# Mutating a helical minibinder against a cyanobacterial archease

The surface covered by the binder on archease from Cyanophyceae was made mostly of loops, with a few strand residues and a short helical stretch. It combined aliphatic, acidic and aromatic side chains. All structures and outcomes described here are computed predictions, not laboratory results.

Target sequence: MQPSDYSESGFEEIDHTADWSYRVWATSLEELFIQAALALFTLAGIQLVREIQVRREIQLHGVDYESLLVAWLNELLYLRESENLGFNRFEILALDAENLKVLMSGAPIHHWTKFIKAVTYHNLSINKTDRGFETTLVLDV

Starting binder, 76 residues: SKYEEAYKELMEVYKKGDKEELIEFLEAAKEDDEELLVEVLVEAYQKAENEEEQKLLAKMIGFVSQSPEEQKKLLQ

The two are predicted to dock like this:
């Protein structure tokens, strides 16, 4: 066990200035996408109705992994806006450089503490690391 | 029961389709008995048989937790 490796996958908030950002890391691209989505709802302080379970399947196309990631995260924000839904469980069914298919489970939102307007593509790059992948996402609030 | 009457009233207001009347109803019901309102809304969501009703009921659940201005946006 390496003393400096507290989590193989995760996320952390980065210093707030004008815009909000967070770092995501994971051992695979699929897990990177999952951690990015979990981070989005965690940072917004989302609380879901416990008695309800909603499932959605999403299929998206893009030109690269970065565009897919941003498109998916903004689709999650769209579902929040249009249907008041949040999600806390994800199963990646397919992921390549141009295609994403995900099963998602969640519920109506009954509380949130911070409003996230959008996820931006600003200088987004998914970088391969010795232990997997990482990226930094910039939020418009 | 009080619960059953609240559920019927909710559905009647929903059926009329007037967003301002729905907002006024939800604000009044929240002030009267917020816990009952949430319980009614959650059960209504679970019993809804079409997507249109589910979407509206999910927005109503969010309505209870938001500021007045944000509440109007959720039900638009």
């Amino acid at each position: 066990m390496q003393p400096s490796d507290y989590s193989e996958s995760g996320f952390e908030e980065i210093d707030h200035t004008a815009d909000w950002s967070y770092r995501v890391w994971a051992t695979s691209l699929e897990e990177l996408f999952i951690q990015a989505a979990l981070a989005l709802f965690t940072l917004a302080g989302i609380q879901l109705v416990r008695e309800i379970q909603v499932r959605r399947e999403i299929q998206l196309h893009g030109v690269d992994y970065e565009s897919l990631l941003v498109a998916w995260l903004n689709e999650l924000l769209y579902l929040r806006e249009s249907e008041n839904l949040g999600f806390n469980r994800f199963e990646i069914l397919a992921l390549d450089a141009e295609n994403l298919k995900v099963l998602m489970s969640g519920a109506p939102i009954h509380h949130w503490t911070k409003f996230i307007k959008a996820v931006t593509y600003h200088n987004l790059s998914i970088n391969k690391t010795d232990r997997g992948f990482e990226t930094t996402l910039v939020l418009d609030v | 029961s009080k619960y059953e009457e609240a559920y019927k009233e909710l559905m009647e207001v929903y059926k009329k389709g007037d967003k301002e009347e729905l907002i006024e109803f939800l604000e009044a019901a929240k002030e009267d008995d917020e816990e009952l309102l949430v319980e009614v809304l959650v059960e209504a969501y679970q019993k809804a048989e079409n997507e249109e009703e589910q979407k509206l009921l999910a927005k109503m659940i969010g309505f209870v937790s938001q500021s007045p201005e944000e509440q109007k946006k959720l039900l638009q």

In the starting model, binder helix 3 lay against target V49, E51 and I52. Helix 4 ran from target S82–N84 past P108 to H110 and H111, and the following loop and helix 5 met target W112. Each candidate was compared with the parent sequence, the best design at that point. All mutations were in the binder.

## I61→V

The I61→V variant was predicted to bind the target worse than the parent sequence. In helix 4, I61 had rested against target P108 and H110, whereas valine yielded no reliable bound model. Losing a methylene group may have loosened this packing.

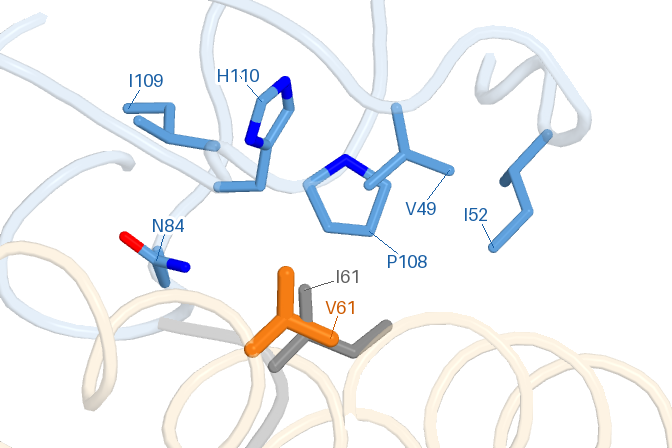
I61→V near target P108 and H110, with the old side chain gray, the new one orange and target residues blue. Only one of the repeated predictions is pictured each time, with dashes for its possible hydrogen bonds; the discussion ignores those that don't recur across predictions.

## A58→M

With A58→M, modelled target engagement was reduced. A58, also in helix 4, had touched target P108 and hydrogen-bonded through its backbone to target N84. The variant could not be placed with confidence, perhaps because so close an approach left little room for methionine.

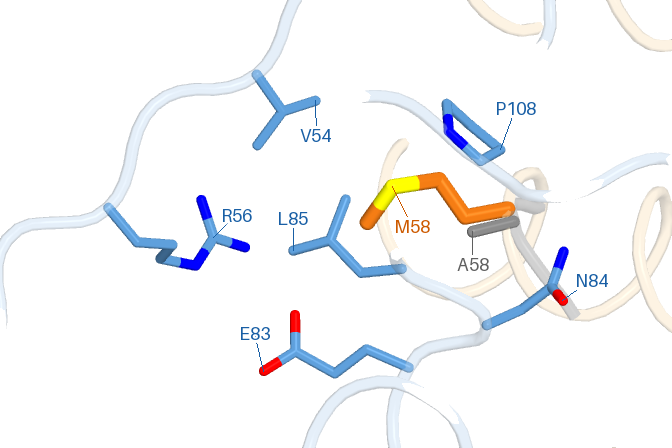
A58→M beside target E83, N84 and P108.

## A58→D/K59→Y/I61→M/E70→P

Swapping in A58→D/K59→Y/I61→M/E70→P was expected to leave a far weaker binder. No dependable complex emerged after this change to residues contacting target N84, S82, P108, H110 and W112. Aspartate near an acidic stretch and proline in helix 5 were both plausible liabilities, but neither was tested alone.

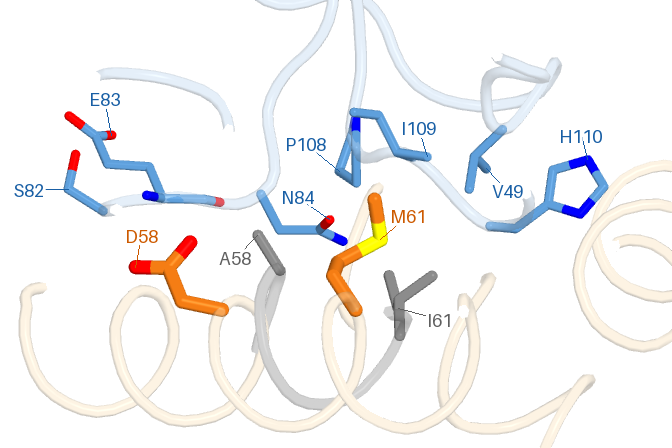
A58→D/I61→M near target N84, P108 and H110, with the variant overlaid on the parent's pose.

## S65→G/Q66→N

The S65→G/Q66→N candidate was predicted to bind better and became the parent sequence. At the end of helix 4, S65 had bonded to the backbone of target H110, and the adjoining Q66 to target W112. Now G65 used its backbone to hydrogen-bond to H111, while N66 bonded to H111 and to the backbone of H110 and W112. The smaller pair may have fitted this target loop more closely.

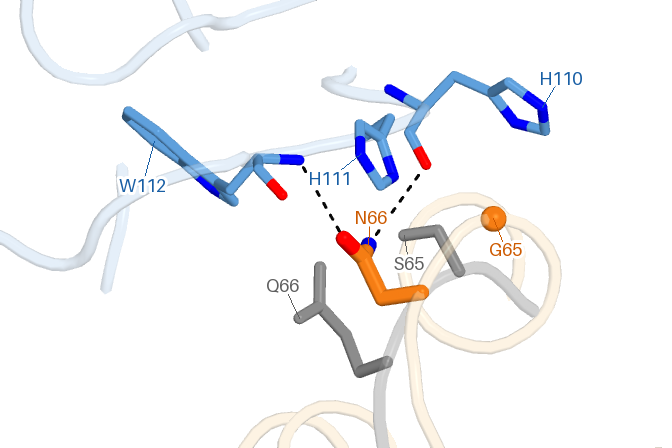
S65→G/Q66→N alongside target H110, H111 and W112.

## K55→Y/A58→H

Computed engagement fell sharply with K55→Y/A58→H. Aromatic rings replaced the helix 4 residues that had met target E83, N84 and P108, and the binding position became uncertain. Crowding at 58 would agree with the methionine result, although the tyrosine could also have contributed.

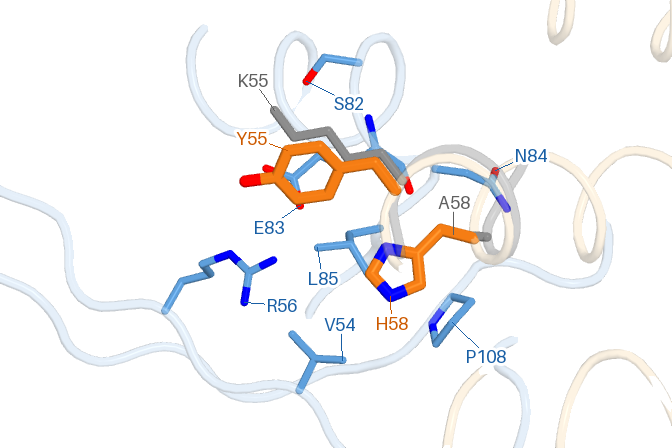
K55→Y/A58→H near target E83, N84 and P108.

## Q46→G/G62→S/G65→L/L74→Y

Introducing Q46→G/G62→S/G65→L/L74→Y gave a much weaker predicted binder, with no trustworthy placement. Q46 had bonded to the backbone of target E51 and leaned on I52, and G65 had bonded to target H111. G62 and L74 had only grazed the target, near N84. Removing the glutamine side chain or filling either glycine site could have been responsible.

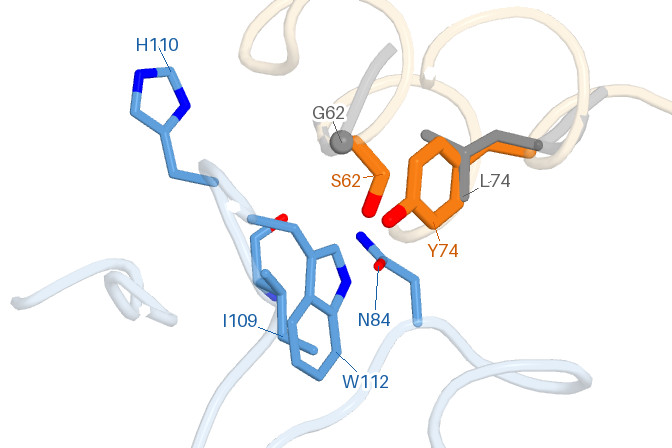
G62→S/L74→Y near target N84, I109 and H110, with the variant overlaid on the parent's pose.

## K55→I

The K55→I variant was predicted to bind better and was carried forward. Both lysine and isoleucine packed against target E83, and binder E51 now came close to that same acid, a normally unfavorable pairing. The contacts therefore did not explain the gain, although a more rigid, branched side chain may have sat better against the glutamate's aliphatic portion.

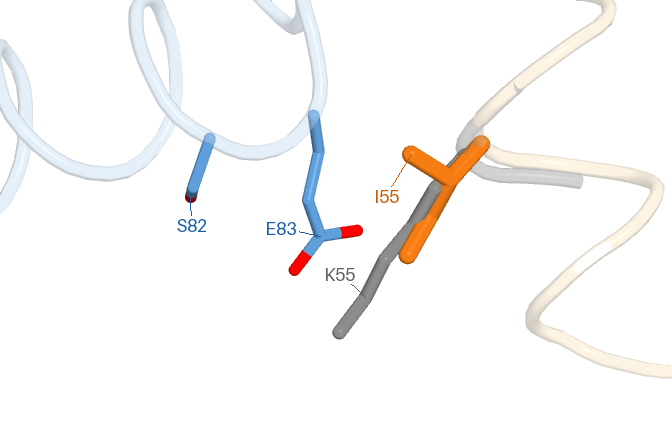
K55→I beside target S82 and E83.

## A44→L/A58→S/K73→L

Modelled engagement with A44→L/A58→S/K73→L was comparable to that of the parent sequence, which was retained. S58 kept the alanine's contacts and added hydrogen bonds to the backbone of target E83 and N84. Positions 44 and 73 had no lasting target contact. Possibly offsetting the new bonds, binder I61 left target V49 and P108, and binder G62 lost its backbone bond to target I109.

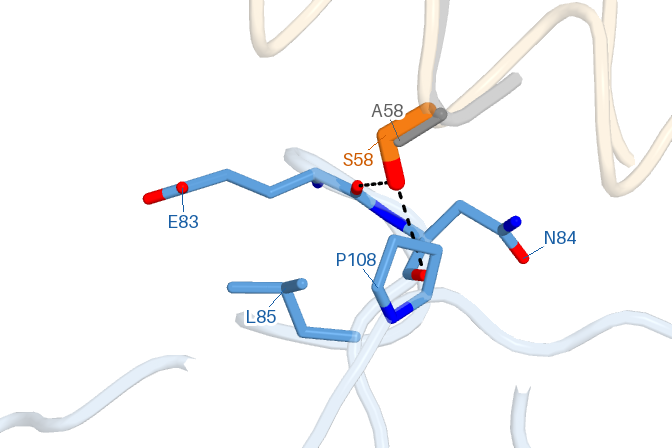
A58→S beside target E83, N84 and P108.

## A44→L/L57→F/A58→S

Swapping in A44→L/L57→F/A58→S produced a stronger predicted binder, which became the parent sequence. S58 again bonded to the backbone of target E83 and N84, this time without the losses at I61 and G62. Binder E34 gained a hydrogen bond to target H110, while N66 lost its bond to H110 and E70 its packing on W112. Neither L44 nor F57 steadily touched the target. The difference from the preceding candidate lay in gaining F57, keeping K73, or both, presumably through an indirect effect.

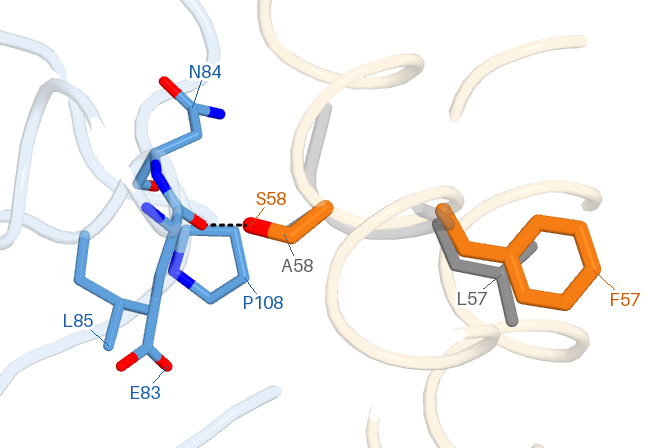
L57→F/A58→S, shown with target E83, N84 and P108.

## Y45→V/G62→E

The Y45→V/G62→E candidate was predicted to bind far worse. In helix 3, Y45 had spanned target I52 and P108, but valine reached only I52. E62 traded the glycine's backbone bond to target I109 for a salt bridge with R80 and contacts with N84 and W112. Binder S58 lost its side-chain hydrogen bonds, and I61 left P108. The new salt bridge apparently could not compensate.

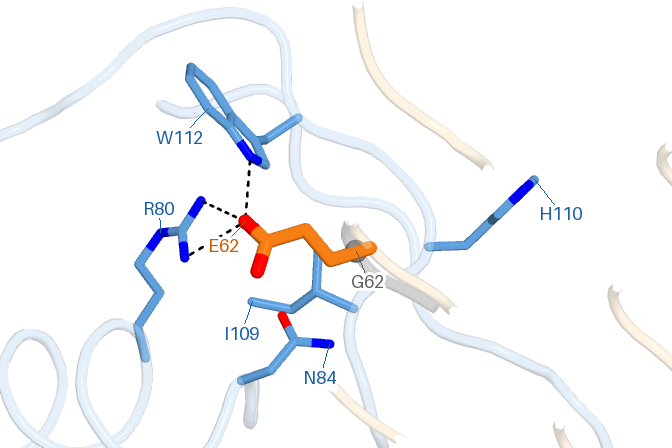
G62→E among target R80, N84, I109 and W112.

## V38→L/I55→K/G62→A/N66→K

Predicted engagement was greatly reduced by V38→L/I55→K/G62→A/N66→K. Binder positions 38 and 34 both lost contact with target H110. A62 touched target N84 instead of bonding to I109, and K66 still lay on W112 but lacked the asparagine's bond to its backbone. Position 55, still against target E83, had reverted to the less favored lysine. The loss may well have been cumulative.

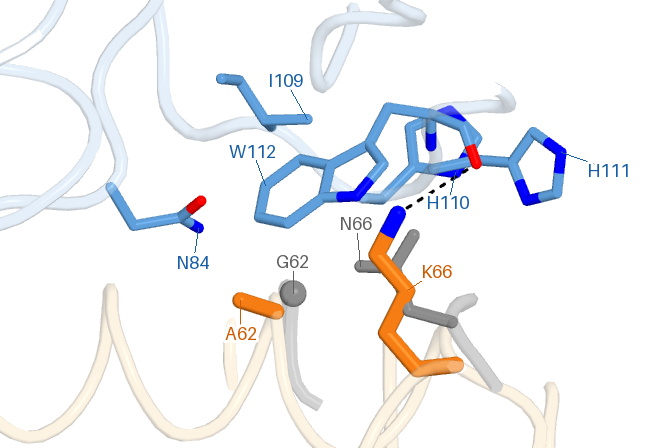
G62→A/N66→K near target N84, I109 and W112.

## I55→V/G62→A/L74→F

Introducing I55→V/G62→A/L74→F was expected to weaken binding. V55 and F74 preserved the packing on target E83 and W112, respectively. A62 touched W112 but again lacked the backbone bond to target I109, and binder I61 slipped off P108. Even a methyl group at 62 may have held the backbones apart, though its effect was not isolated.

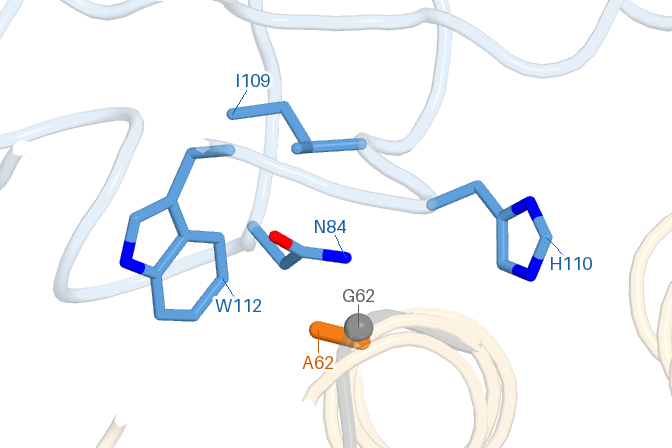
G62→A near target I109 and W112.

## E34→D/K73→Y

The E34→D/K73→Y variant was predicted to bind about equally well and was not adopted. The shorter D34 no longer reached target H110, Y73 in helix 5 brushed target E81, and binder E70 regained its packing on W112. Either the E34 hydrogen bond mattered little or these small gains balanced its loss.

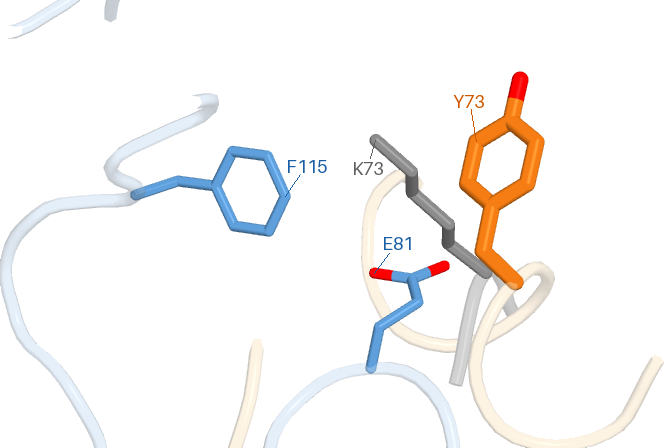
K73→Y near target E81 and F115.

## Y45→W/I55→L

Computed engagement declined with Y45→W/I55→L. Tryptophan kept the contact with target I52 but touched V54 in place of P108, while leucine stayed against target E83. Either the displaced ring or the altered branching at 55 could have accounted for the decline.

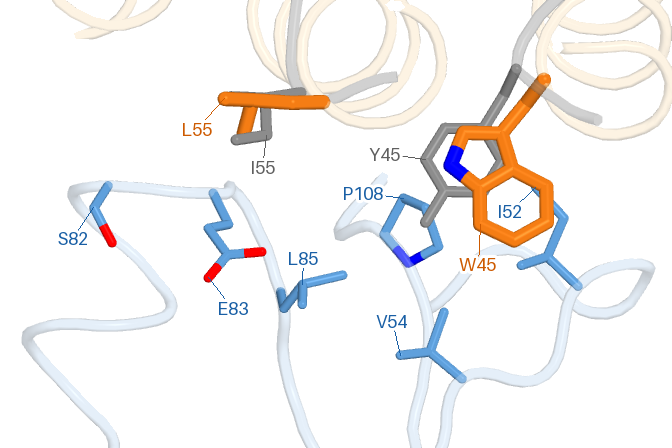
Y45→W/I55→L with target I52, V54, E83 and P108.

## I55→L

Swapping in I55→L alone left a weaker predicted binder. Leucine packed on target E83 as isoleucine had, but binder I61 lost P108. As the two side chains are isomers, shape seemed to matter more than hydrophobicity. The result also meant that the preceding decline could not be assigned to tryptophan.

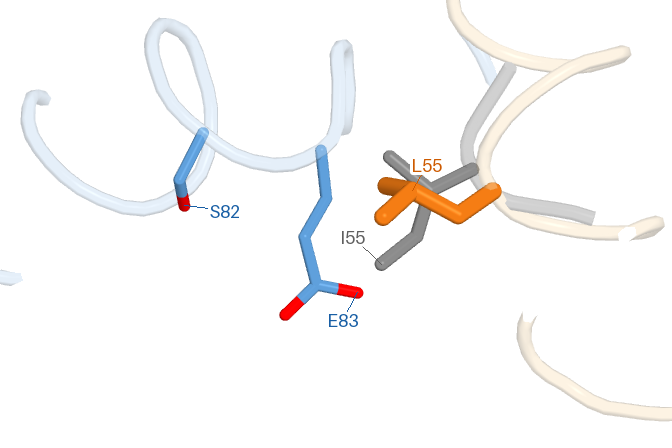
I55→L beside target S82 and E83.

## Y45→A

The Y45→A variant was predicted to bind far worse. Alanine scarcely reached target I52 and missed P108. Binder S58 lost its bonds to the backbone of target E83 and N84, and binder E34 its bond to H110, despite new contacts from binder V42 to target E51 and from binder E51 to target R56. Such scattered changes suggested that the tyrosine helped seat the whole binder.

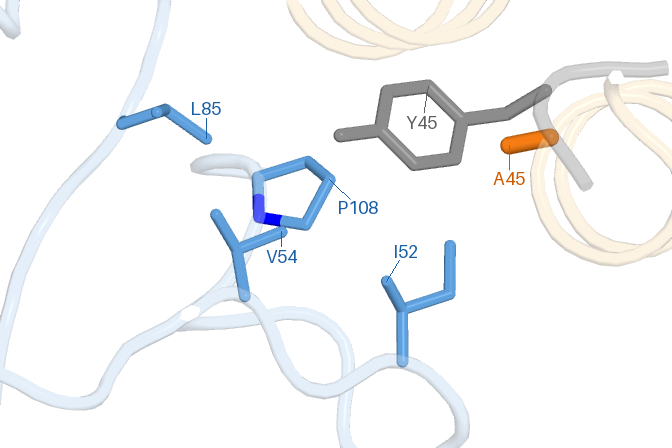
Y45→A facing target I52, V54 and P108.

## K30→A/L41→A/V64→A/L75→F

Modelled engagement improved with K30→A/L41→A/V64→A/L75→F, and this candidate became the parent sequence. Only V64 had touched the target, lightly at H110, and none of the new residues made steady contact. Elsewhere, binder V42 met target E51, N66 recovered its bond to the H110 backbone, and E70 hydrogen-bonded to W112. Binder E34 lost target H110, and I61 lost V49. Repacking within the binder may have adjusted its helices, but no single mutation could be credited.

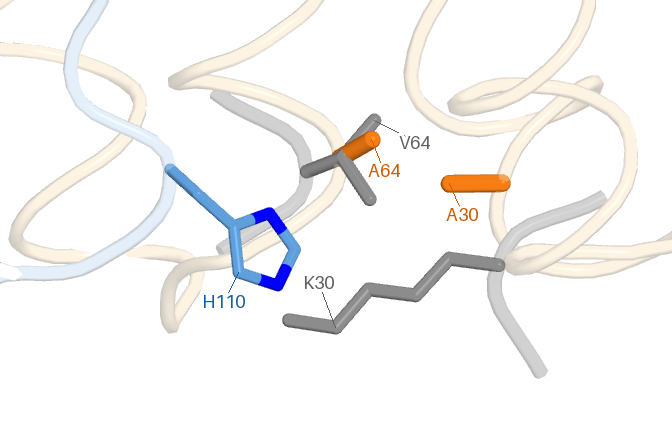
K30→A/V64→A, shown with target H110.

## Y45→V

Introducing Y45→V alone was expected to leave a far weaker binder. Valine held target I52 but not P108, and binder S58 again lost its bonds to the backbone of target E83 and N84. Binder V42 shifted from target E51 to V49, and binder E51 formed a salt bridge with target R56. The resemblance to the alanine variant suggested that this position needed the reach of a ring.

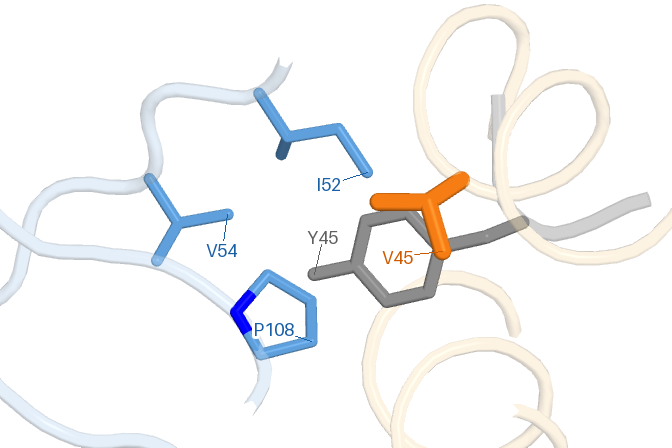
Y45→V facing target I52, V54 and P108.

## The resulting design and the target's preferences

The best design carried K30→A/L41→A/A44→L/K55→I/L57→F/A58→S/V64→A/S65→G/Q66→N/L75→F. It was predicted to bind far better than the starting design, with a confidently modelled interface.

Final sequence: SKYEEAYKELMEVYKKGDKEELIEFLEAAAEDDEELLVEVAVELYQKAENEEEQILFSKMIGFAGNSPEEQKKLFQ

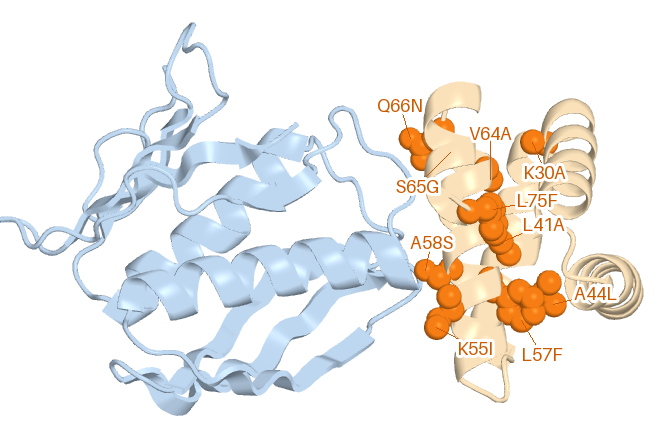
The final complex, with the target pale blue, the binder pale orange and side chains differing from the start as orange spheres.

The predictions favored nonpolar packing around target P108, supplied by binder Y45, which also covered I52, and I61, which also met H110. Binder V42 and Q46 completed the contact with target E51 and I52. Against target E83, isoleucine at 55 was preferred to lysine or leucine. Position 58 suited a small residue, with serine able to bond to the backbone of target E83 and N84.

Along target I109–W112, the models favored close hydrogen bonding, through glycines at binder positions 62 and 65 and asparagine at 66, with E70 and L74 against W112. Support for these choices came from combined mutations and was less direct.

The predictions argued against shortening Y45 or I61 and against bulk at 58 and, less certainly, side chains at 62 or 65. New salt bridges did not rescue candidates that had lost the contact between position 45 and target P108.